Q: What is the target, and where does the starting nanobody sit on it?

Target sequence: MNDYEWDESKRLSNVAKHRIDFAAVNEFEWETAHAEESDRYGEIRYAATGYIGSRLHRVIYTIRGDRKRIISIRKASPREMREYAQA

Starting nanobody: QVQLVESGGGLVQTGDSLRLSCAASGRTFRFYAVGWFRQAPGKERELVAAIGPSGRSTYYADFAKGRFTISRDNAKNMLYLRMSSLKPEDTAVYYCAALPDGILSSISERARYWGQGTQVTVSS

In silico complex, binder last:
């Protein structure tokens, strides 16, 4: 049922920096997201562009156990929006 | 991590139907878009169909439209391909594969996990 986890300190930092609470990820549309991955010292990180409500967002996460561990959420950049639209 | 095992292949005749299954292990299957690929001898592997993590979005290659149906059951960790109106040109090894989130146009060979494949042979 609970697909998400996160560090509380990173949640608070994300609110301060981007004005977005990690809880917003519960509204993120994974079905139509466009994701890419990178290897960070043996840990794969994913960067997904997808909708929260009517606006595209960029979610950075990793998979730990059976949950997505949220690292950051922000509004998508203009470049990310163009790339998503052309998909 | 996801491990994938295909089953349900076999020898059938032109016009027959066949259902392929892919059993996934691990607890993160629901986080992946998954799909079916096929490879005939001497040909490059090609996408047949893909389905998003929740099962609400699907994609079909042109040759599969109207004949093949992809579906998934996240509670059972299963992916399926129902093939109907089979033709000799559908003869190939069929693979299931797990992709990073989403099924948008980047249906390249970015799949991280692959099954061993199941042979489908369609005789005239």
């Amino acid at each position: 049922m609970n697909d998400y986890e996160w560090d509380e300190s990173k949640r608070l930092s994300n609110v301060a920096k981007h004005r977005i609470d990690f809880a917003a990820v519960n509204e993120f549309e994974w079905e139509t997201a466009h994701a890419e991955e990178s290897d960070r010292y043996g840990e794969i990180r994913y960067a997904a562009t997808g909708y929260i409500g009517s606006r595209l967002h960029r979610v950075i996460y990793t998979i730990r156990g059976d949950r997505k561990r949220i690292i950051s959420i922000r509004k998508a950049s203009p470049r990310e929006m163009r790339e998503y639209a052309q998909a | 991590q996801v491990q994938l095992v295909e089953s349900g292949g076999g020898l059938v005749q032109t016009g027959d139907s066949l259902r392929l299954s892919c059993a996934a292990s691990g607890r993160t299957f629901r986080f992946y878009a998954v799909g079916w690929f096929r490879q005939a001898p001497g040909k490059e592997r090609e996408l047949v169909a893909a389905i998003g993590p929740s099962g609400r979005s699907t994609y079909y290659a042109d040759f599969a439209k109207g004949r093949f149906t992809i579906s998934r059951d996240n509670a059972k960790n299963m992916l399926y391909l129902r093939m109907s109106s089979l033709k000799p040109e559908d003869t190939a090894v069929y693979y299931c594969a797990a992709l990073p989130d989403g099924i948008l146009s980047s249906i390249s060979e970015r799949a991280r996990y692959w099954g061993q494949g199941t042979q489908v042979t369609v005789s005239s």

A: The target is a BrnT family toxin. The nanobody's CDR1 covers target D3, I63 and D66 to K68, CDR2 gathers around target E31, and CDR3 reaches target W30, E37 and K68. Numbering is sequential along each chain, not an antibody scheme. Every structure and binding outcome here comes from computation, and none is measured.

Q: Take the starting design as the template, meaning the best so far. What about the replacements F31W, Y32L, S54N and D101E?

A: Binder F31 lies against target D3, I63 and D66 to K68, and Y32 against I63. S54 hydrogen-bonds to target E31, while D101 touches W30 and forms a salt bridge with K68. The candidate is predicted to bind much more weakly. It has no reliable placement, so no single replacement can be blamed.

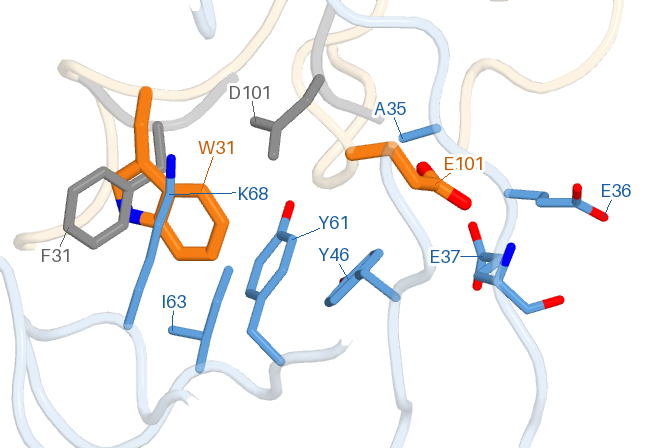
F31W and D101E, overlaid on the template's pose near target Y46, I63 and K68, with old side chains gray, new ones orange and target residues blue. Only one of the repeated predictions is pictured each time, with dashes for its possible hydrogen bonds; the text follows the consensus of the predictions, so the two can differ.

Q: And D101G with I103L, in CDR3?

A: D101 holds that salt bridge, and I103 grazes target A33. The pair is predicted to strengthen binding and becomes the template. G101 only brushes target A33 and A35, and L103 brushes T32 and A33. Glycine may let the loop settle closer, outweighing the lost charge pair.

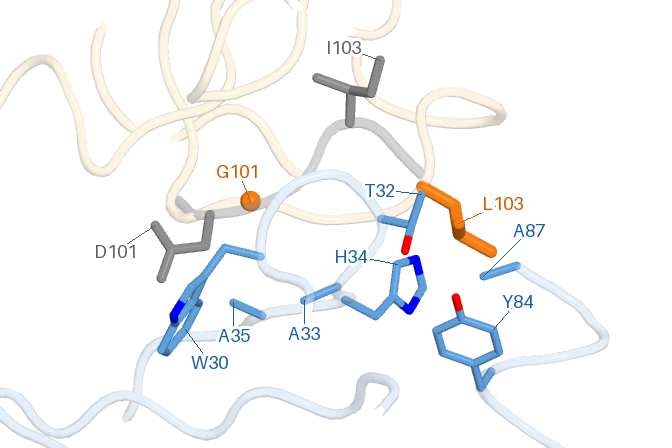
D101G and I103L beside target W30, T32, A33 and A35.

Q: What do L104R and I107M do?

A: Neither old CDR3 residue has a lasting target contact. Predicted binding is much tighter, and both carry forward. R104 hydrogen-bonds to the backbone of target T32, Y84 and A87 and to the Y84 side chain, while resting against A33 and H34. M107 stays unengaged, and binder R110 loses its bond to H34. Arginine, long and rich in hydrogen-bond donors, is the likely source of the gain.

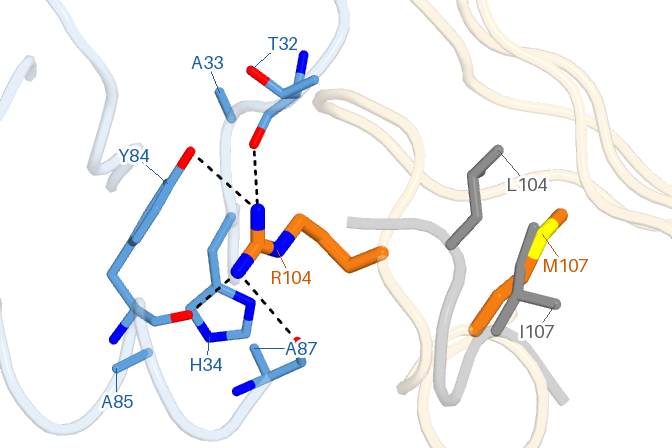
L104R and I107M near target T32, H34, Y84 and A87.

Q: How about S106R with R112P?

A: In CDR3, S106 rests on target A87 and R112 on E37. This is expected to hurt. R106 finds no partner, and binder R104 loses its bond to target T32. P112 still touches E37, but proline lacks a complementary charge and may distort the loop.

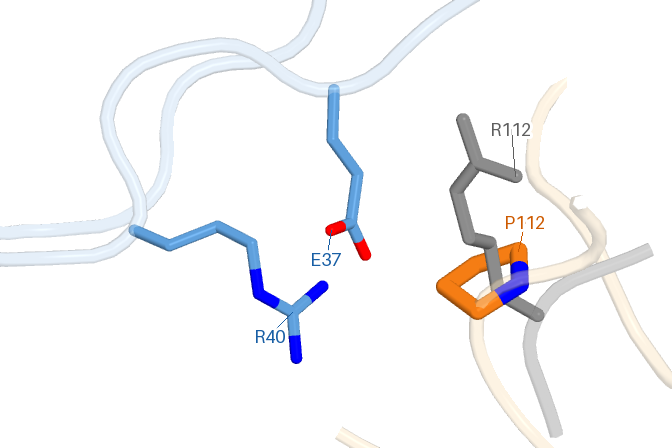
R112P near target E37 and R40.

Q: Suppose we combine R30Y, G52Y, S54K and L103K.

A: Binder R30 forms a salt bridge with target D3 and bonds to the D66 backbone. G52 grazes target E31, which S54 and the L103 backbone hydrogen-bond. The combination is computed to be strongly unfavorable, with no dependable pose. Lost polar contacts and crowding in CDR2 are both plausible causes.

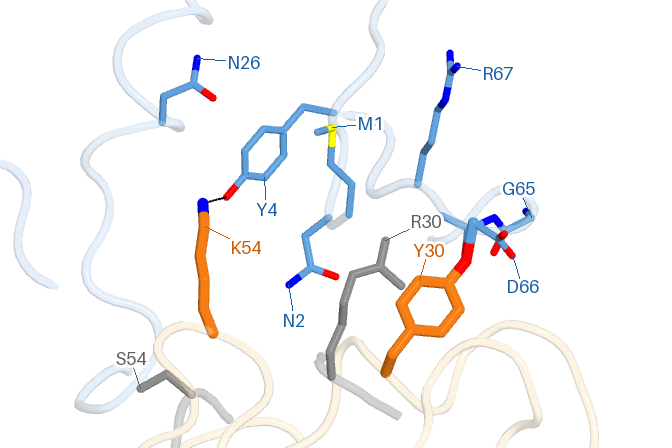
R30Y and S54K near target N2, Y4, D66 and R67.

Q: What about A33G, G101D, L103I and M107I?

A: Binder A33 and M107 have no stable partners, G101 skims target W30, A33, A35 and Y61, and L103 bonds backbone to backbone with E31. The set is predicted to weaken binding. I103 keeps that bond, and D101 meets target A35 without regaining its salt bridge. Aspartate may fit poorly here, though it is not tested alone.

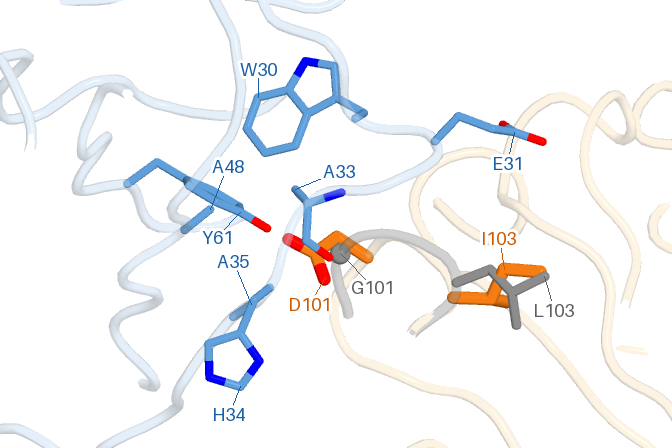
G101D and L103I near target W30, E31, A35 and Y61.

Q: How do F31Y and S105G fare?

A: F31 occupies its CDR1 patch around target I63, and S105 in CDR3 bonds to the target A87 backbone. The candidate is predicted to bind more weakly. Y31 adds bonds to the backbone of target D3 and D66, but G105 gives up the A87 bond and binder R104 loses T32 and A33. A looser CDR3 may outweigh the additions.

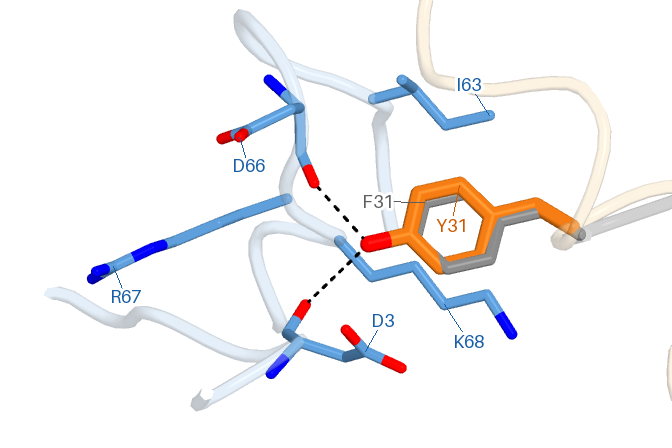
F31Y among target D3, I63, D66, R67 and K68.

Q: And F31Y with R56K?

A: F31 sits as before, and the backbone of R56 in CDR2 bonds to target E31. These are expected to hurt considerably. K56 preserves that bond. Y31 again bonds to target D3 and D66, but no longer lies against I63. Lost hydrophobic contact may contribute, without clearly explaining so large a drop.

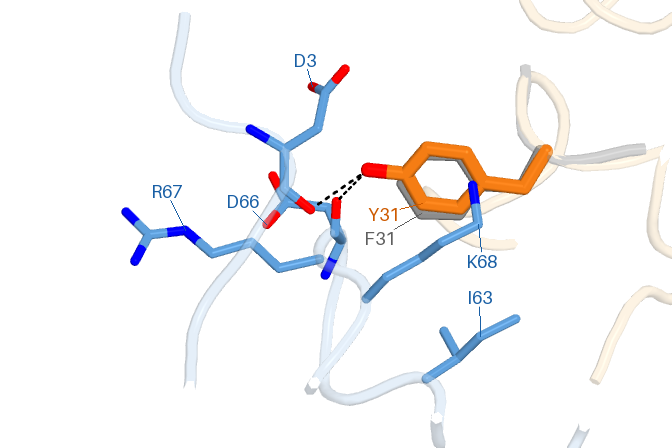
F31Y beside target D3, I63 and D66 to K68.

Q: What happens with F31W and S57A?

A: F31 spans its patch, while S57 in CDR2 bonds to target E31 through both backbone and side chain. Predicted binding weakens. W31 retains only target K68, and A57 lacks the hydroxyl for the side-chain bond. Either loss could matter.

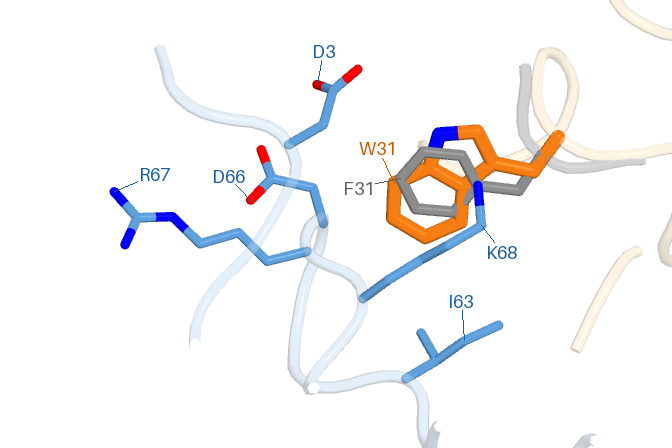
F31W near target D3, I63 and K68.

Q: What of R112S and Y113E, at the end of CDR3?

A: R112 leans on target E37, and Y113 hydrogen-bonds to it. The pair is computed to be unfavorable. Neither new residue holds the target, and binder P100 loses target Y46. Removing a positive charge and adding a negative one probably suits this glutamate poorly.

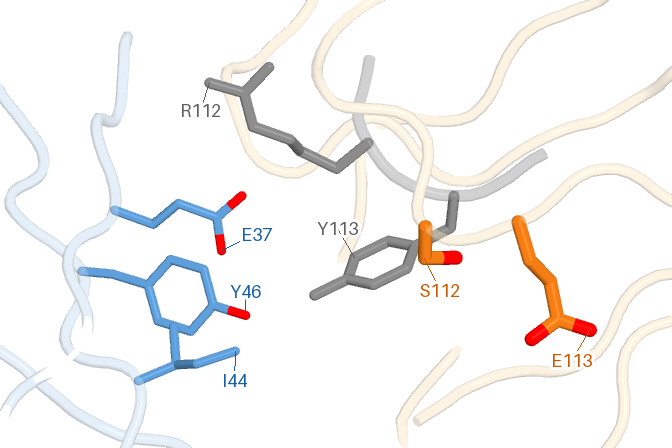
R112S and Y113E near target E37, I44 and Y46.

Q: Suppose F31W comes with S105A.

A: F31 covers target D3 and its neighbors in the patch, and S105 bonds to A87. This is predicted to weaken binding. W31 keeps most of the patch but loses D3, binder R30 loses its D66 bond, and A105 merely grazes A87. The larger ring and the missing hydroxyl are both suspects.

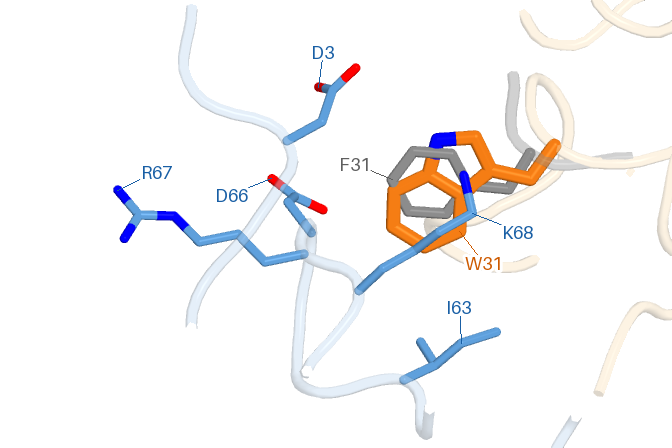
F31W against target I63, D66, R67 and K68.

Q: And R104L with R112N?

A: R104 links target T32 to H34 with Y84 and A87, and R112 touches E37. The candidate is predicted to bind far more weakly. N112 still meets E37, but L104 reaches only A87, and binder S105 loses its bond there. Leucine's side chain cannot hydrogen-bond, which likely explains much of this.

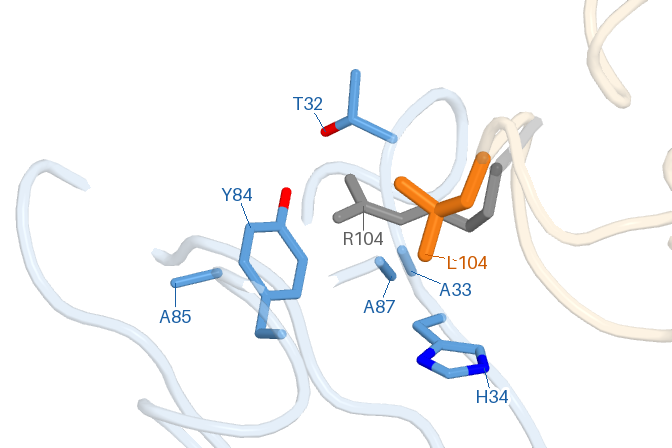
R104L near target T32, H34, Y84 and A87.

Q: What about R30S with R104G?

A: R30 holds target D3 and D66, and R104 has its network around Y84. The computed effect is strongly unfavorable. Neither new residue keeps a lasting contact, so CDR1 and CDR3 probably each lose an anchor.

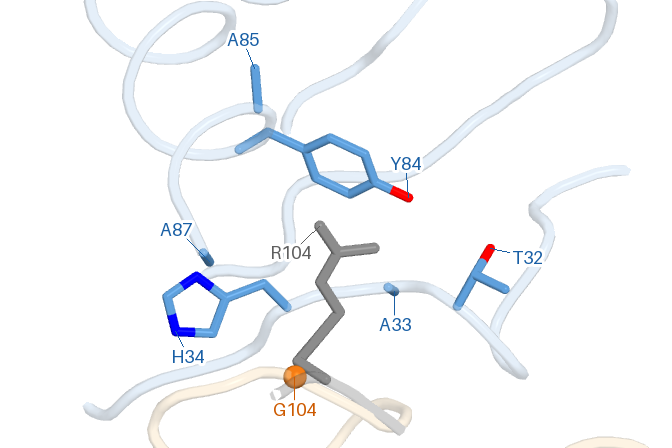
R104G near target T32, A33, Y84 and A87.

Q: And S57T with R104G?

A: S57 bonds to target E31, and R104 to T32, Y84 and A87. This is expected to hurt. T57 keeps serine's hydrogen bonds, while G104 only brushes target H34. The drop is smaller than with R30S, which suggests that binder R30 also contributes.

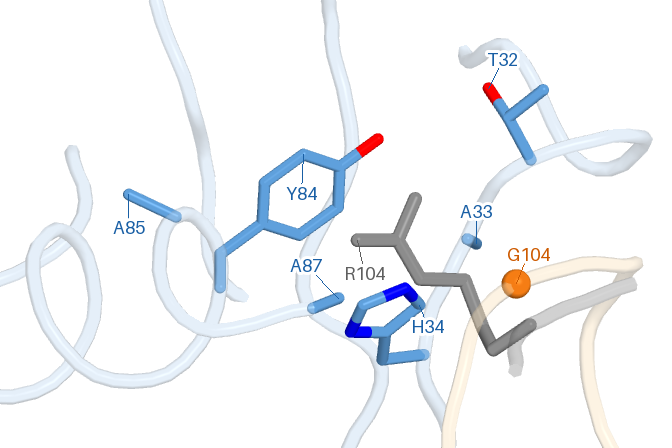
R104G beside target H34, Y84 and A87.

Q: How do L99K, S106R, E109G and A111F fare?

A: Of these CDR3 residues, only S106 steadily touches the target, at A87. The set is predicted to strengthen binding and becomes the template. R106 rests on A87 with a backbone-to-backbone bond, and binder S108 joins it there. G109 skims target H34 and A35, while K99 and F111 stay unengaged. Since R106 finds no partner alongside P112, the gain may depend on the whole loop's shape.

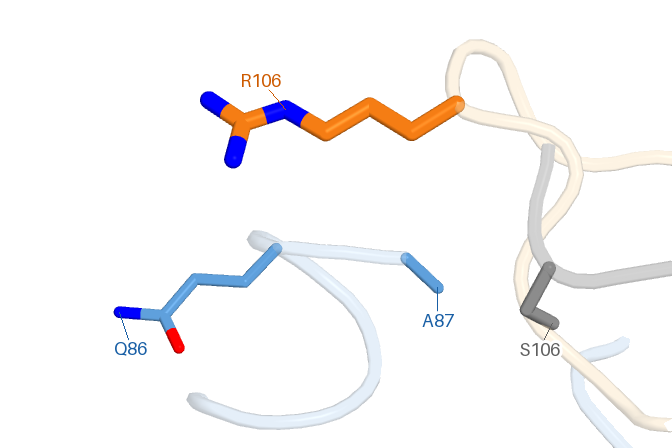
S106R near target Q86 and A87, with the old binder overlaid on the new pose.

Q: What about R30S, S54G, F111Y and R112P?

A: R30 and R112 form salt bridges with target D3 and E37, S54 bonds to E31, and F111 has no partner. The candidate is predicted to bind more weakly. Both bridges vanish, G54 keeps only a backbone bond, Y111 gains nothing, and binder R106 leaves A87. A new bridge from binder R56 to target E31 apparently cannot compensate.

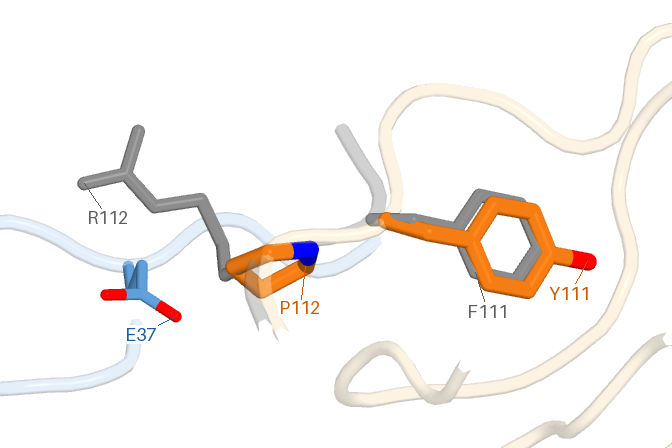
R112P and F111Y near target E37.

Q: And R27I with L103S?

A: R27 in CDR1 has no stable contact in this template, and L103 bonds to the target E31 backbone. These are expected to hurt greatly. S103 keeps the bond and I27 is unengaged, so their own contacts do not explain it. Binder R104 loses its T32 bond and R106 leaves A87, suggesting that leucine may support the loop.

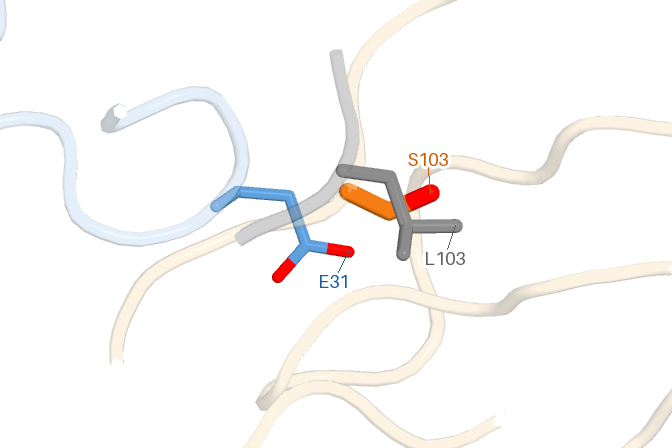
L103S beside target E31.

Q: What do P100Y and R104Y do?

A: P100 in CDR3 lies on target A35, E36 and Y46, and R104 bonds to T32 and Y84. Predicted binding is much weaker. Y100 gains a bond to Y46. Y104 still lies against H34, Y84 and A87 but makes no hydrogen bonds, and binder F31 and Y32 lose target I63. The bulky rings may displace the nanobody.

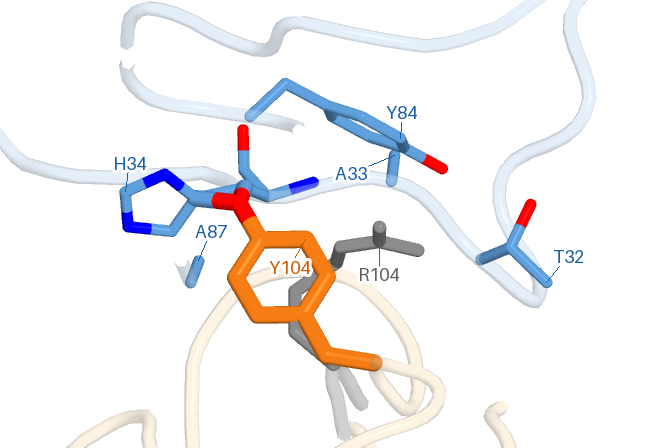
R104Y near target T32, H34, Y84 and A87.

Q: Which design is best overall?

A: The template carrying L99K, D101G, I103L, L104R, S106R, I107M, E109G and A111F. It has a confidently modelled interface and is predicted to bind much more tightly than the start.

Final sequence: QVQLVESGGGLVQTGDSLRLSCAASGRTFRFYAVGWFRQAPGKERELVAAIGPSGRSTYYADFAKGRFTISRDNAKNMLYLRMSSLKPEDTAVYYCAAKPGGLRSRMSGRFRYWGQGTQVTVSS

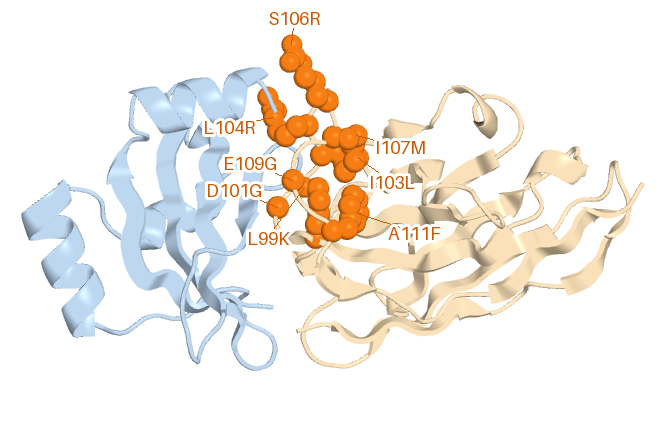
The final complex, with the target pale blue, the binder pale orange and side chains that differ from the start as orange spheres.

Q: So what does this target want from a binder?

A: The predictions favor arginine at binder 104, bonding to target T32 and Y84. Around it they favor a CDR3 with P100 against target Y46, G102 and L103 making backbone bonds, glycine at 101, and R106 and S108 on target A87. Acidic target residues suit positive charges and hydrogen-bond donors: binder R30 for D3, S54 and S57 for E31, and R112 and Y113 for E37. Binder F31 and Y32 supply aromatic cover for target I63.

They disfavor larger rings at 31, leucine, glycine or tyrosine at 104, and removing the partners of those acidic residues. Every candidate combines replacements, so each single-position preference remains an inference.